# A two-helix minibinder against RecX

The binder covered a largely helical surface on the regulatory protein RecX from Neptunomonas. One part mixed exposed leucines with charged and polar side chains, and the other set a phenylalanine and small hydroxyl-bearing residues beside basic ones.

Target sequence: MEVLTEIKQAVMGLLSRREYSRCEIERKYLSRFDANALSEVLDQCEEMGYQSDQRCAESLVRNKISQGYGLLKILQEGRRKGLDELYINAALTEANPDWFAIATELYQRKFAKEPEQPDRKAYEKRMRYITSRGFSFDQAKAAHEYHLESIKNYPN

Starting binder: DDEDEDEDEAFNRAFREELEELLREVMEMLERLLERGEPSPDVIRFFIQIIIQIIELLFFVDMVEE

Computed backbone of the complex, before any changes:
């Protein structure tokens, strides 16, 4: 009885700050609490609606998009959090992000004050930067081309 | 300049390893989806398109000299 109360207080403390996946909570507390007791508390939290892997996936998608990350980073993070692939797919479908627009905004923010015509080495570094944030090569290339067109229309 | 090339090579190696790990993970995701039943064709296409995007990125990383 006292043990379940302690576990519930710890878990609810986490959930009051943000959405957590069940896997994240287990990783944090399995070294501290009995596995069966933790599982019972997590089952109760899920049944009562305090914990939801579905909401965690939705929060992950929103947060990564707002931070300027692409689809591949969302998948990596979702895997790390142990989130069901269907929850991630559903969250992305609902968000319906314009990956080309997001990549373009990132590119313009990062490279606005650099030369408009990068040499080959600089271009490759720009492509690496954009793709390393989880965007496809086509998205990075389109962002580059859009940025060059915007400089022609608004020269400094 | 030699330090810039070493940093670029280290970055490319780490990024390639990250992409290879992600490719394995996405293939495992797709395999699990197929085992659970019959996900919609749209869901299957979504993961196949991701696999293609990762493979294209691996080609890009391999083509960059730095």
């Amino acid at each position: 009885m006292e043990v379940l109360t302690e576990i519930k207080q710890a878990v609810m403390g986490l959930l009051s700050r943000r959405e957590y996946s069940r896997c994240e909570i287990e990783r944090k507390y399995l070294s501290r609490f009995d596995a069966n007791a933790l599982s019972e508390v997590l089952d109760q939290c899920e049944e009562m609606g305090y914990q939801s892997d579905q909401r965690c996936a939705e929060s992950l998608v929103r947060n990564k998009i707002s931070q300027g990350y692409g689809l591949l980073k969302i998948l990596q993070e979702g895997r790390r959090k142990g989130l069901d692939e269907l929850y991630i797919n559903a969250a992305l479908t609902e968000a319906n992000p314009d990956w080309f627009a997001i990549a373009t905004e990132l590119y313009q923010r990062k490279f606005a004050k650099e030369p408009e015509q990068p040499d080959r080495k600089a271009y490759e570094k720009r492509m690496r930067y954009i793709t390393s944030r989880g965007f496809s090569f086509d998205q990075a290339k389109a962002a580059h081309e859009y940025h060059l067109e915007s400089i022609k229309n608004y020269p400094n | 300049d030699d330090e810039d090339e070493d940093e670029d090579e280290a970055f490319n190696r780490a990024f390639r390893e990250e992409l290879e790990e992600l490719l394995r993970e996405v293939m495992e995701m797709l395999e699990r989806l197929l085992e659970r039943g019959e996900p919609s064709p749209d869901v299957i296409r979504f993961f196949i398109q991701i696999i293609i995007q990762i493979i294209e990125l691996l080609f890009f990383v391999d083509m960059v000299e730095e």

All structures and effects on binding described here were computed, not measured. Changes were always made in the 66-residue binder, and every residue numbered above 66 belongs to the target. Each round was built on, and compared with, the best design so far, called the current lead.

## Round 1

The first changes to the starting binder were V26→I, R36→K and F60→Y. On the first helix, V26 had no steady partner and R36 formed a salt bridge with D84. On the second, F60 rested against M127, R128 and F137.

The predicted effect was negative. I26 found no partner, K36 lost the bridge and Y60 lost R128. Either loss could have contributed.

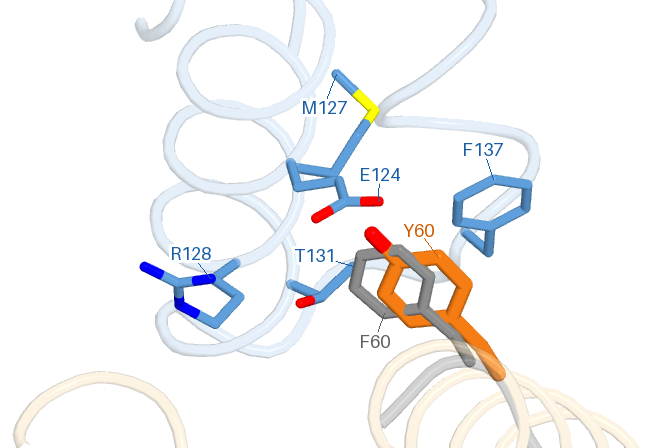
F60→Y near target E124, M127, R128, T131 and F137, with the old side chain gray, the new one orange and the target's residues blue. Only one of the repeated predictions is pictured each time, with dashes for its possible hydrogen bonds; the description keeps to bonds found in a majority of the models.

## Round 2

E28→Y replaced a salt-bridge partner of R79, V43→I enlarged a side chain that grazed L86 and N89, and F60→N replaced the ring lying on M127, R128 and F137.

This variant ranked worse. I43 settled against L86 and N89, but Y28 made no lasting contact and N60 kept only F137. A small amide probably could not cover the surface that the ring had.

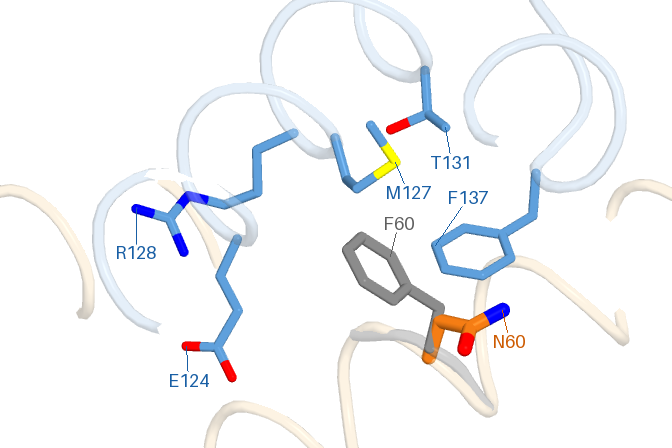
F60→N near target M127, R128 and F137.

## Round 3

N12→A and E66→Q altered residues that brushed R128 and R120, respectively, while E28→R reversed the charge paired with R79.

The ranking was essentially unchanged, so the current lead stayed. None of the new side chains held a target contact, which suggested that the E28 salt bridge was dispensable.

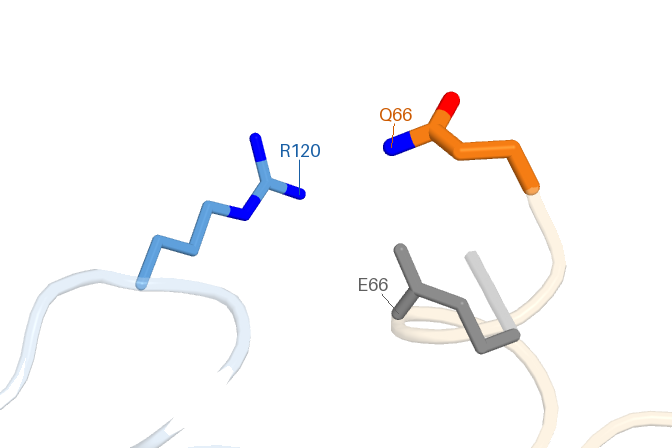
E66→Q near target R120, with the old binder laid onto the new pose.

## Round 4

L22, on the first helix, lay against L72 and Q76. L22→T came with R36→M, at the bridge to D84, and E66→K, at the tail near R120.

The result was a predicted loss. T22 hydrogen-bonded to Q76 but left L72, and neither M36 nor K66 engaged the target. The polar bond may have been poor compensation for leucine packing, although the missing bridge could also have mattered.

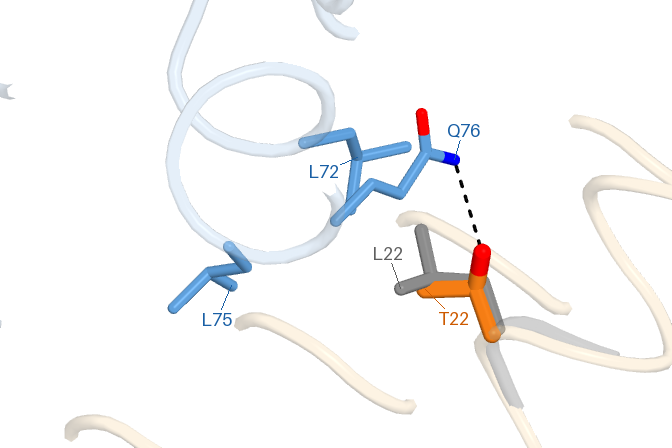
L22→T near target L72, L75 and Q76.

## Round 5

This round combined L22→Q, L57→F and E66→D. L22 had touched L72 and Q76, L57 on the second helix had touched T131 and F137, and E66 had only skimmed R120.

The design ranked far worse. It could not be placed reliably on the target, so its contacts offered no explanation. Added polarity at 22 and added bulk at 57 were both plausible causes.

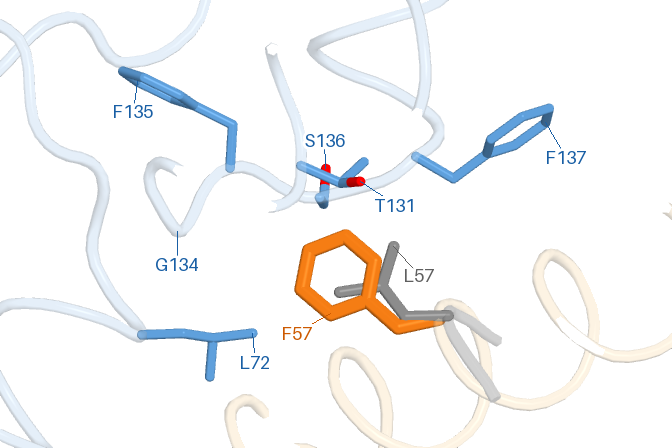
L57→F near target L72, T131, S136 and F137.

## Round 6

F15→Q and M29→E put polar groups where first-helix residues had covered T131 and S132, and R79 and E85, respectively. V43→I was included again, at the edge of L86 and N89.

The predicted effect was negative. Q15 traded the ring's packing for a hydrogen bond to T131, E29 sat near the similarly charged D84, and I43 leaned on L86. Lost packing and charge repulsion were the likely costs.

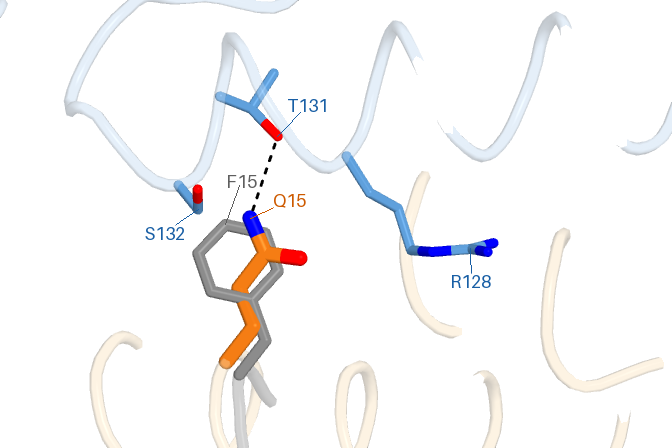
F15→Q near target R128, T131 and S132.

## Round 7

F15→I, F46→Y and I54→L all involved hydrophobic contacts. F15 had covered T131 and S132. On the second helix, F46 had met L71, N89 and L92, and I54 had met L72.

A large predicted loss followed, with no dependable binding arrangement. The changes looked conservative, so shape may have mattered as much as hydrophobicity, but none could be singled out.

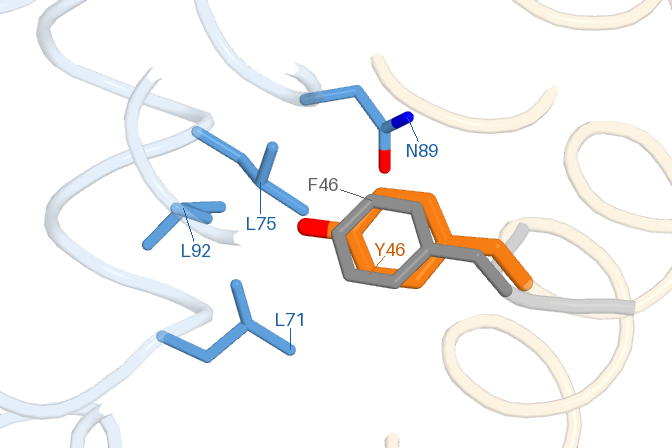
F46→Y near target L71, L75, N89 and L92.

## Round 8

E25→H and M29→R altered neighbouring turns of the first helix, where E25 lay on R79 and M29 on R79 and E85. V43→I again enlarged the residue bordering L86 and N89.

This design ranked better and became the current lead, carrying all three changes forward. H25 stayed against R79 and hydrogen-bonded to E85, R29 formed a salt bridge with D84, and I43 contacted L86. Elsewhere, E21 paired with R79 and L22 reached L75, while E18 lost its bonds to K73 and Q76. A better match to the acidic D84 and E85 was a likely reason, consistent with the poorer showing of glutamate at 29.

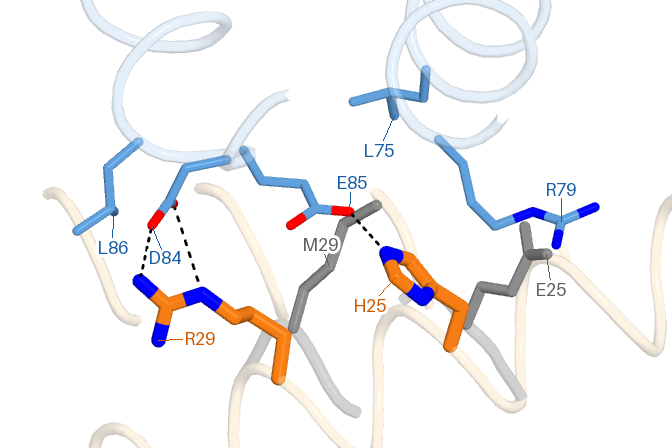
M29→R and E25→H near target R79, D84 and E85.

## Round 9

I43→L, I50→L and L57→E all fell on the second helix, where I43 touched L86, I50 touched L75, and L57 touched T131 and F137.

The predicted effect was strongly negative. Both new leucines kept those partners, and L50 added L71, but E57 held only T131. Placing a carboxylate beside the nonpolar F137, with the acidic D138 nearby, was the most plausible cost.

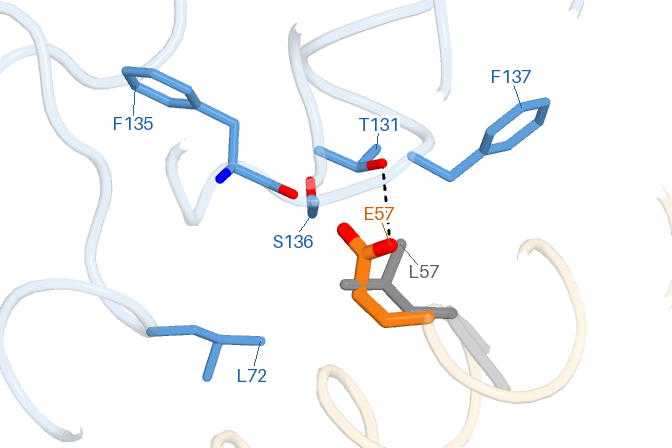
L57→E near target T131, S136 and F137.

## Round 10

E18→P replaced a first-helix residue that grazed Q76, E21→D shortened the side chain that lay along R79 and paired with it, and F47→M replaced a ring resting on E85.

The variant ranked far worse. D21 kept the bridge without the packing, M47 still met E85, and P18 remained marginal. These small differences hardly explained the result. Proline, which lacks a backbone NH, may have disturbed the helix.

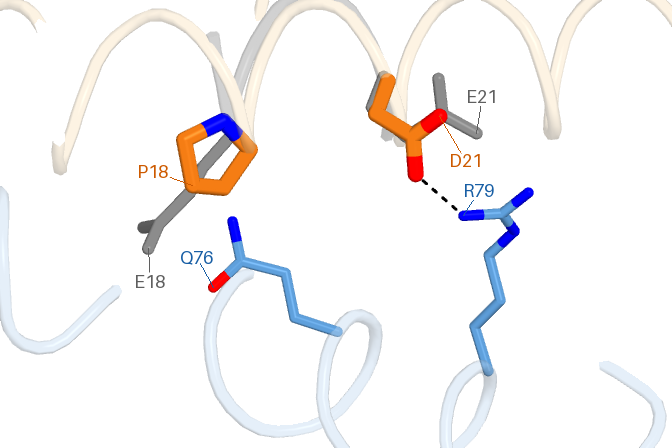
E21→D and E18→P near target Q76 and R79.

## Round 11

N12→D placed an acid at a slight contact with R128, I43→V restored the original residue beside L86, and L57→V shortened the side chain on T131 and F137.

There was no clear predicted gain or loss, and nothing was kept. D12 packed and formed a salt bridge with R128, V43 retained L86, and V57 touched T131 and S136. A smaller nonpolar residue seemed acceptable at 57, unless the new bridge masked a cost.

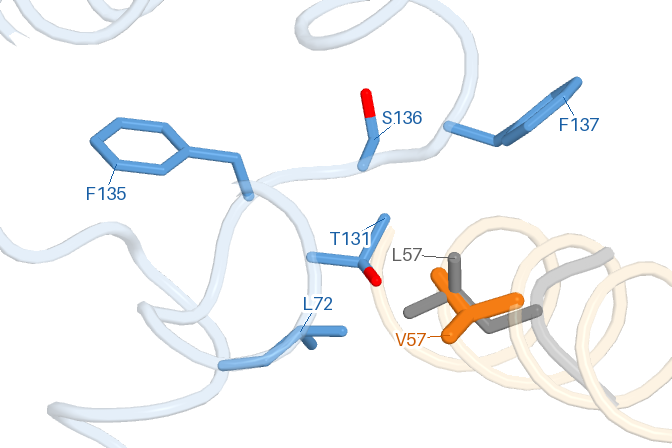
L57→V near target T131, S136 and F137.

## Round 12

F15→M, L19→E and L22→H ran along the first helix. F15 had covered T131 and S132, L19 had skimmed L72, and L22 had nestled against L72, L75 and Q76.

The predicted loss was large, and the binder's position became too uncertain to read contacts. Introducing polar groups around L72 while removing the ring at 15 probably disrupted a continuous nonpolar face.

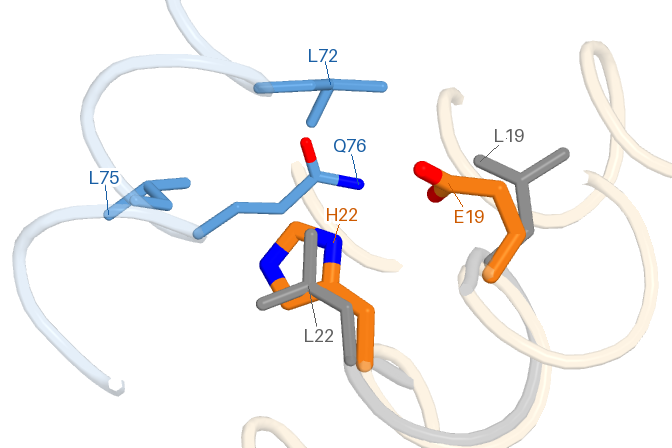
L22→H and L19→E near target L72, L75 and Q76, with the variant laid onto the earlier design's pose.

## Round 13

V26→I, D42→E and V64→L each added one carbon. Neither V26 nor D42, early in the second helix, had a steady partner. V64, at that helix's far end, touched E124.

The outcome was a predicted gain, and all three changes entered the current lead. I26 reached E85, E42 hydrogen-bonded to N89, and L64 spanned E124 and R128. Extra reach probably helped, though the credit could not be divided. I26 had found no partner in round 1, so its contact apparently depended on its surroundings.

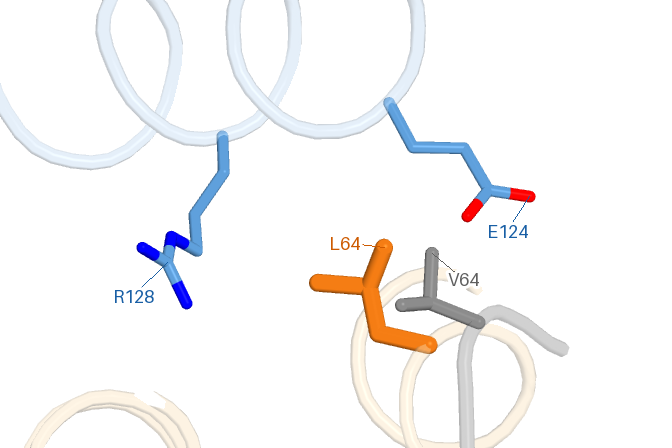
V64→L near target E124 and R128.

## Round 14

D8→L replaced the first-helix acid bridging K125 and R128, L19→A trimmed a light contact with L72, and F60→Y added a hydroxyl to the ring on M127, R128 and F137.

The design ranked far worse. L8 touched R128 but could form no salt bridges, A19 only brushed Q76, and Y60 kept just F137. Both helices had thus lost interactions around R128, a likely source of the drop.

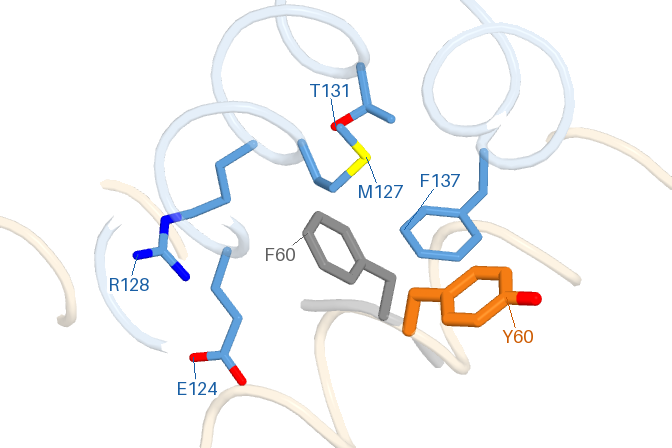
F60→Y near target M127, R128 and F137.

## Round 15

N12, now hydrogen-bonded to R128, underwent N12→D. E38→Q altered a loop residue with no steady partner, and L57→V again shortened the contact with T131 and F137.

The predicted effect was neutral, leaving the current lead in place. D12 bridged to R128, Q38 stayed free, and V57 exchanged F137 for S136, while L64 lost R128. Trading one polar interaction with R128 for another apparently offered little.

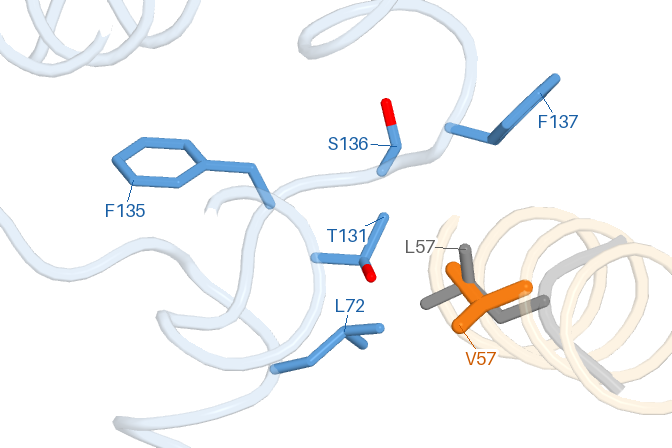
L57→V near target T131, S136 and F137.

## Round 16

The changes were E18→M, at the fringe of Q76, L22→I, against L72, L75 and Q76, and I43→F, beside L86.

Together they gave a predicted loss. M18 gained packing on L72 and Q76, and F43 kept L86, but I22 retained only L72 and L33 lost L86. Isoleucine branches closer to the backbone than leucine and may have filled the site less well.

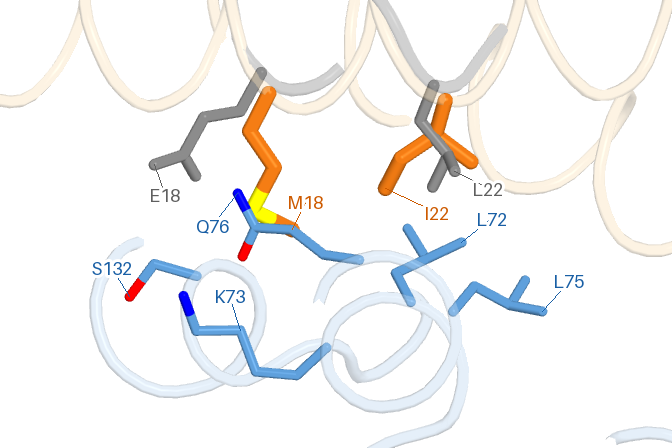
L22→I and E18→M near target L72, L75 and Q76.

## Round 17

E18→S shortened the residue skimming Q76. I26→Y and F46→Y placed tyrosines where I26 touched E85 and F46 now touched E85 and N89.

This combination ranked worse. S18 remained peripheral, Y26 lay on L75 and E85 and hydrogen-bonded to the latter, and Y46 kept only N89. The contacts from L22 to L75, R29 to D84 and L33 to L86 disappeared, suggesting that the added bulk displaced useful neighbours.

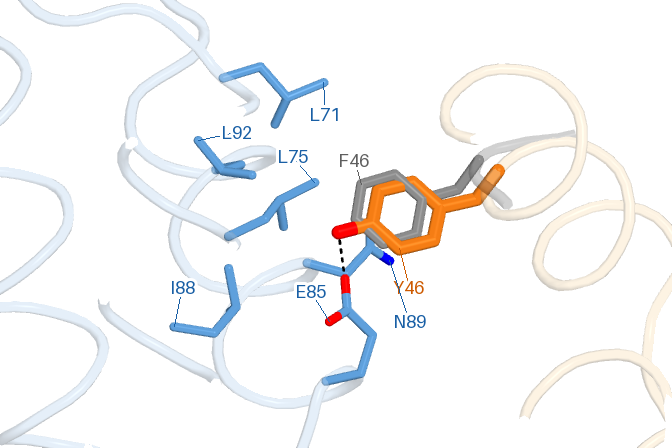
F46→Y near target L75, E85 and N89.

## Round 18

E21→D shortened the partner of R79, R24→E reversed a first-helix charge with no steady contact, and L57→V trimmed the residue on T131 and F137.

The ranking held about level, so none was adopted. D21 kept the salt bridge and added a hydrogen bond to R79 involving the backbone, E24 stayed free, and V57 touched only T131. This tolerance of D21 pointed to the proline or methionine as the likelier cost in round 10.

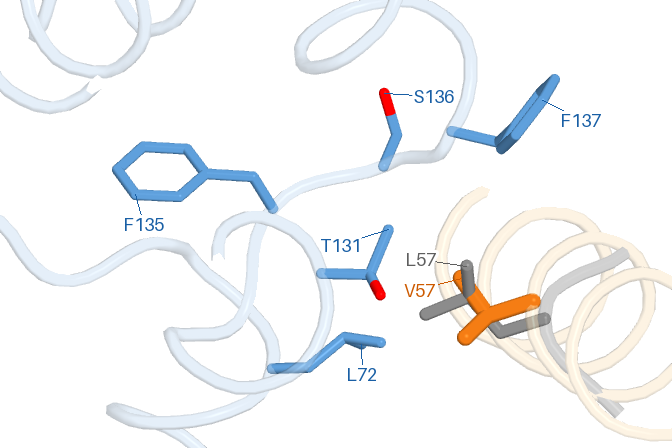
L57→V near target T131, S136 and F137.

## What the target wants

The best design came from round 13. It carried E25→H, V26→I, M29→R, D42→E, V43→I and V64→L, ranked far better than the start, and had a confidently predicted interface.

Final binder: DDEDEDEDEAFNRAFREELEELLRHIMERLERLLERGEPSPEIIRFFIQIIIQIIELLFFVDMLEE

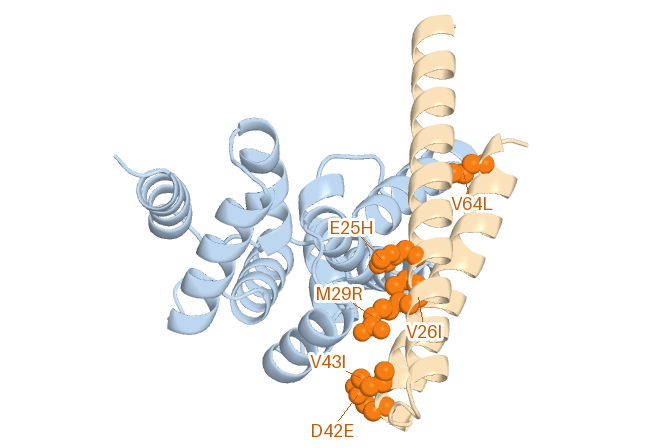
The whole final complex, with the target pale blue, the binder pale orange and side chains that differ from the start as orange spheres.

Because changes came in groups, the preferences at single positions are inferences. The predictions favored a nonpolar centre, with L22, I50 and I54 covering target L72 and L75, and phenylalanines at 11, 15 and 60 covering the region from M127 to F137. F46 and F47 lay against E85, and L33 and I43 against L86. Every variant that replaced F15, L22, F46 or F60 ranked worse, even with similar side chains. Position 57 accepted leucine or valine, whereas variants with phenylalanine or glutamate there fared far worse.

Around that centre, the predictions favored complementary polar groups: D8 facing K125 and R128, an acid at 21 facing R79, H25 facing E85 and R29 facing D84. Modest extensions at 26, 42 and 64 helped as a set. They argued against an acid at 29, proline within the first helix, tyrosine at 26, 46 or 60, and giving up central packing for an isolated hydrogen bond.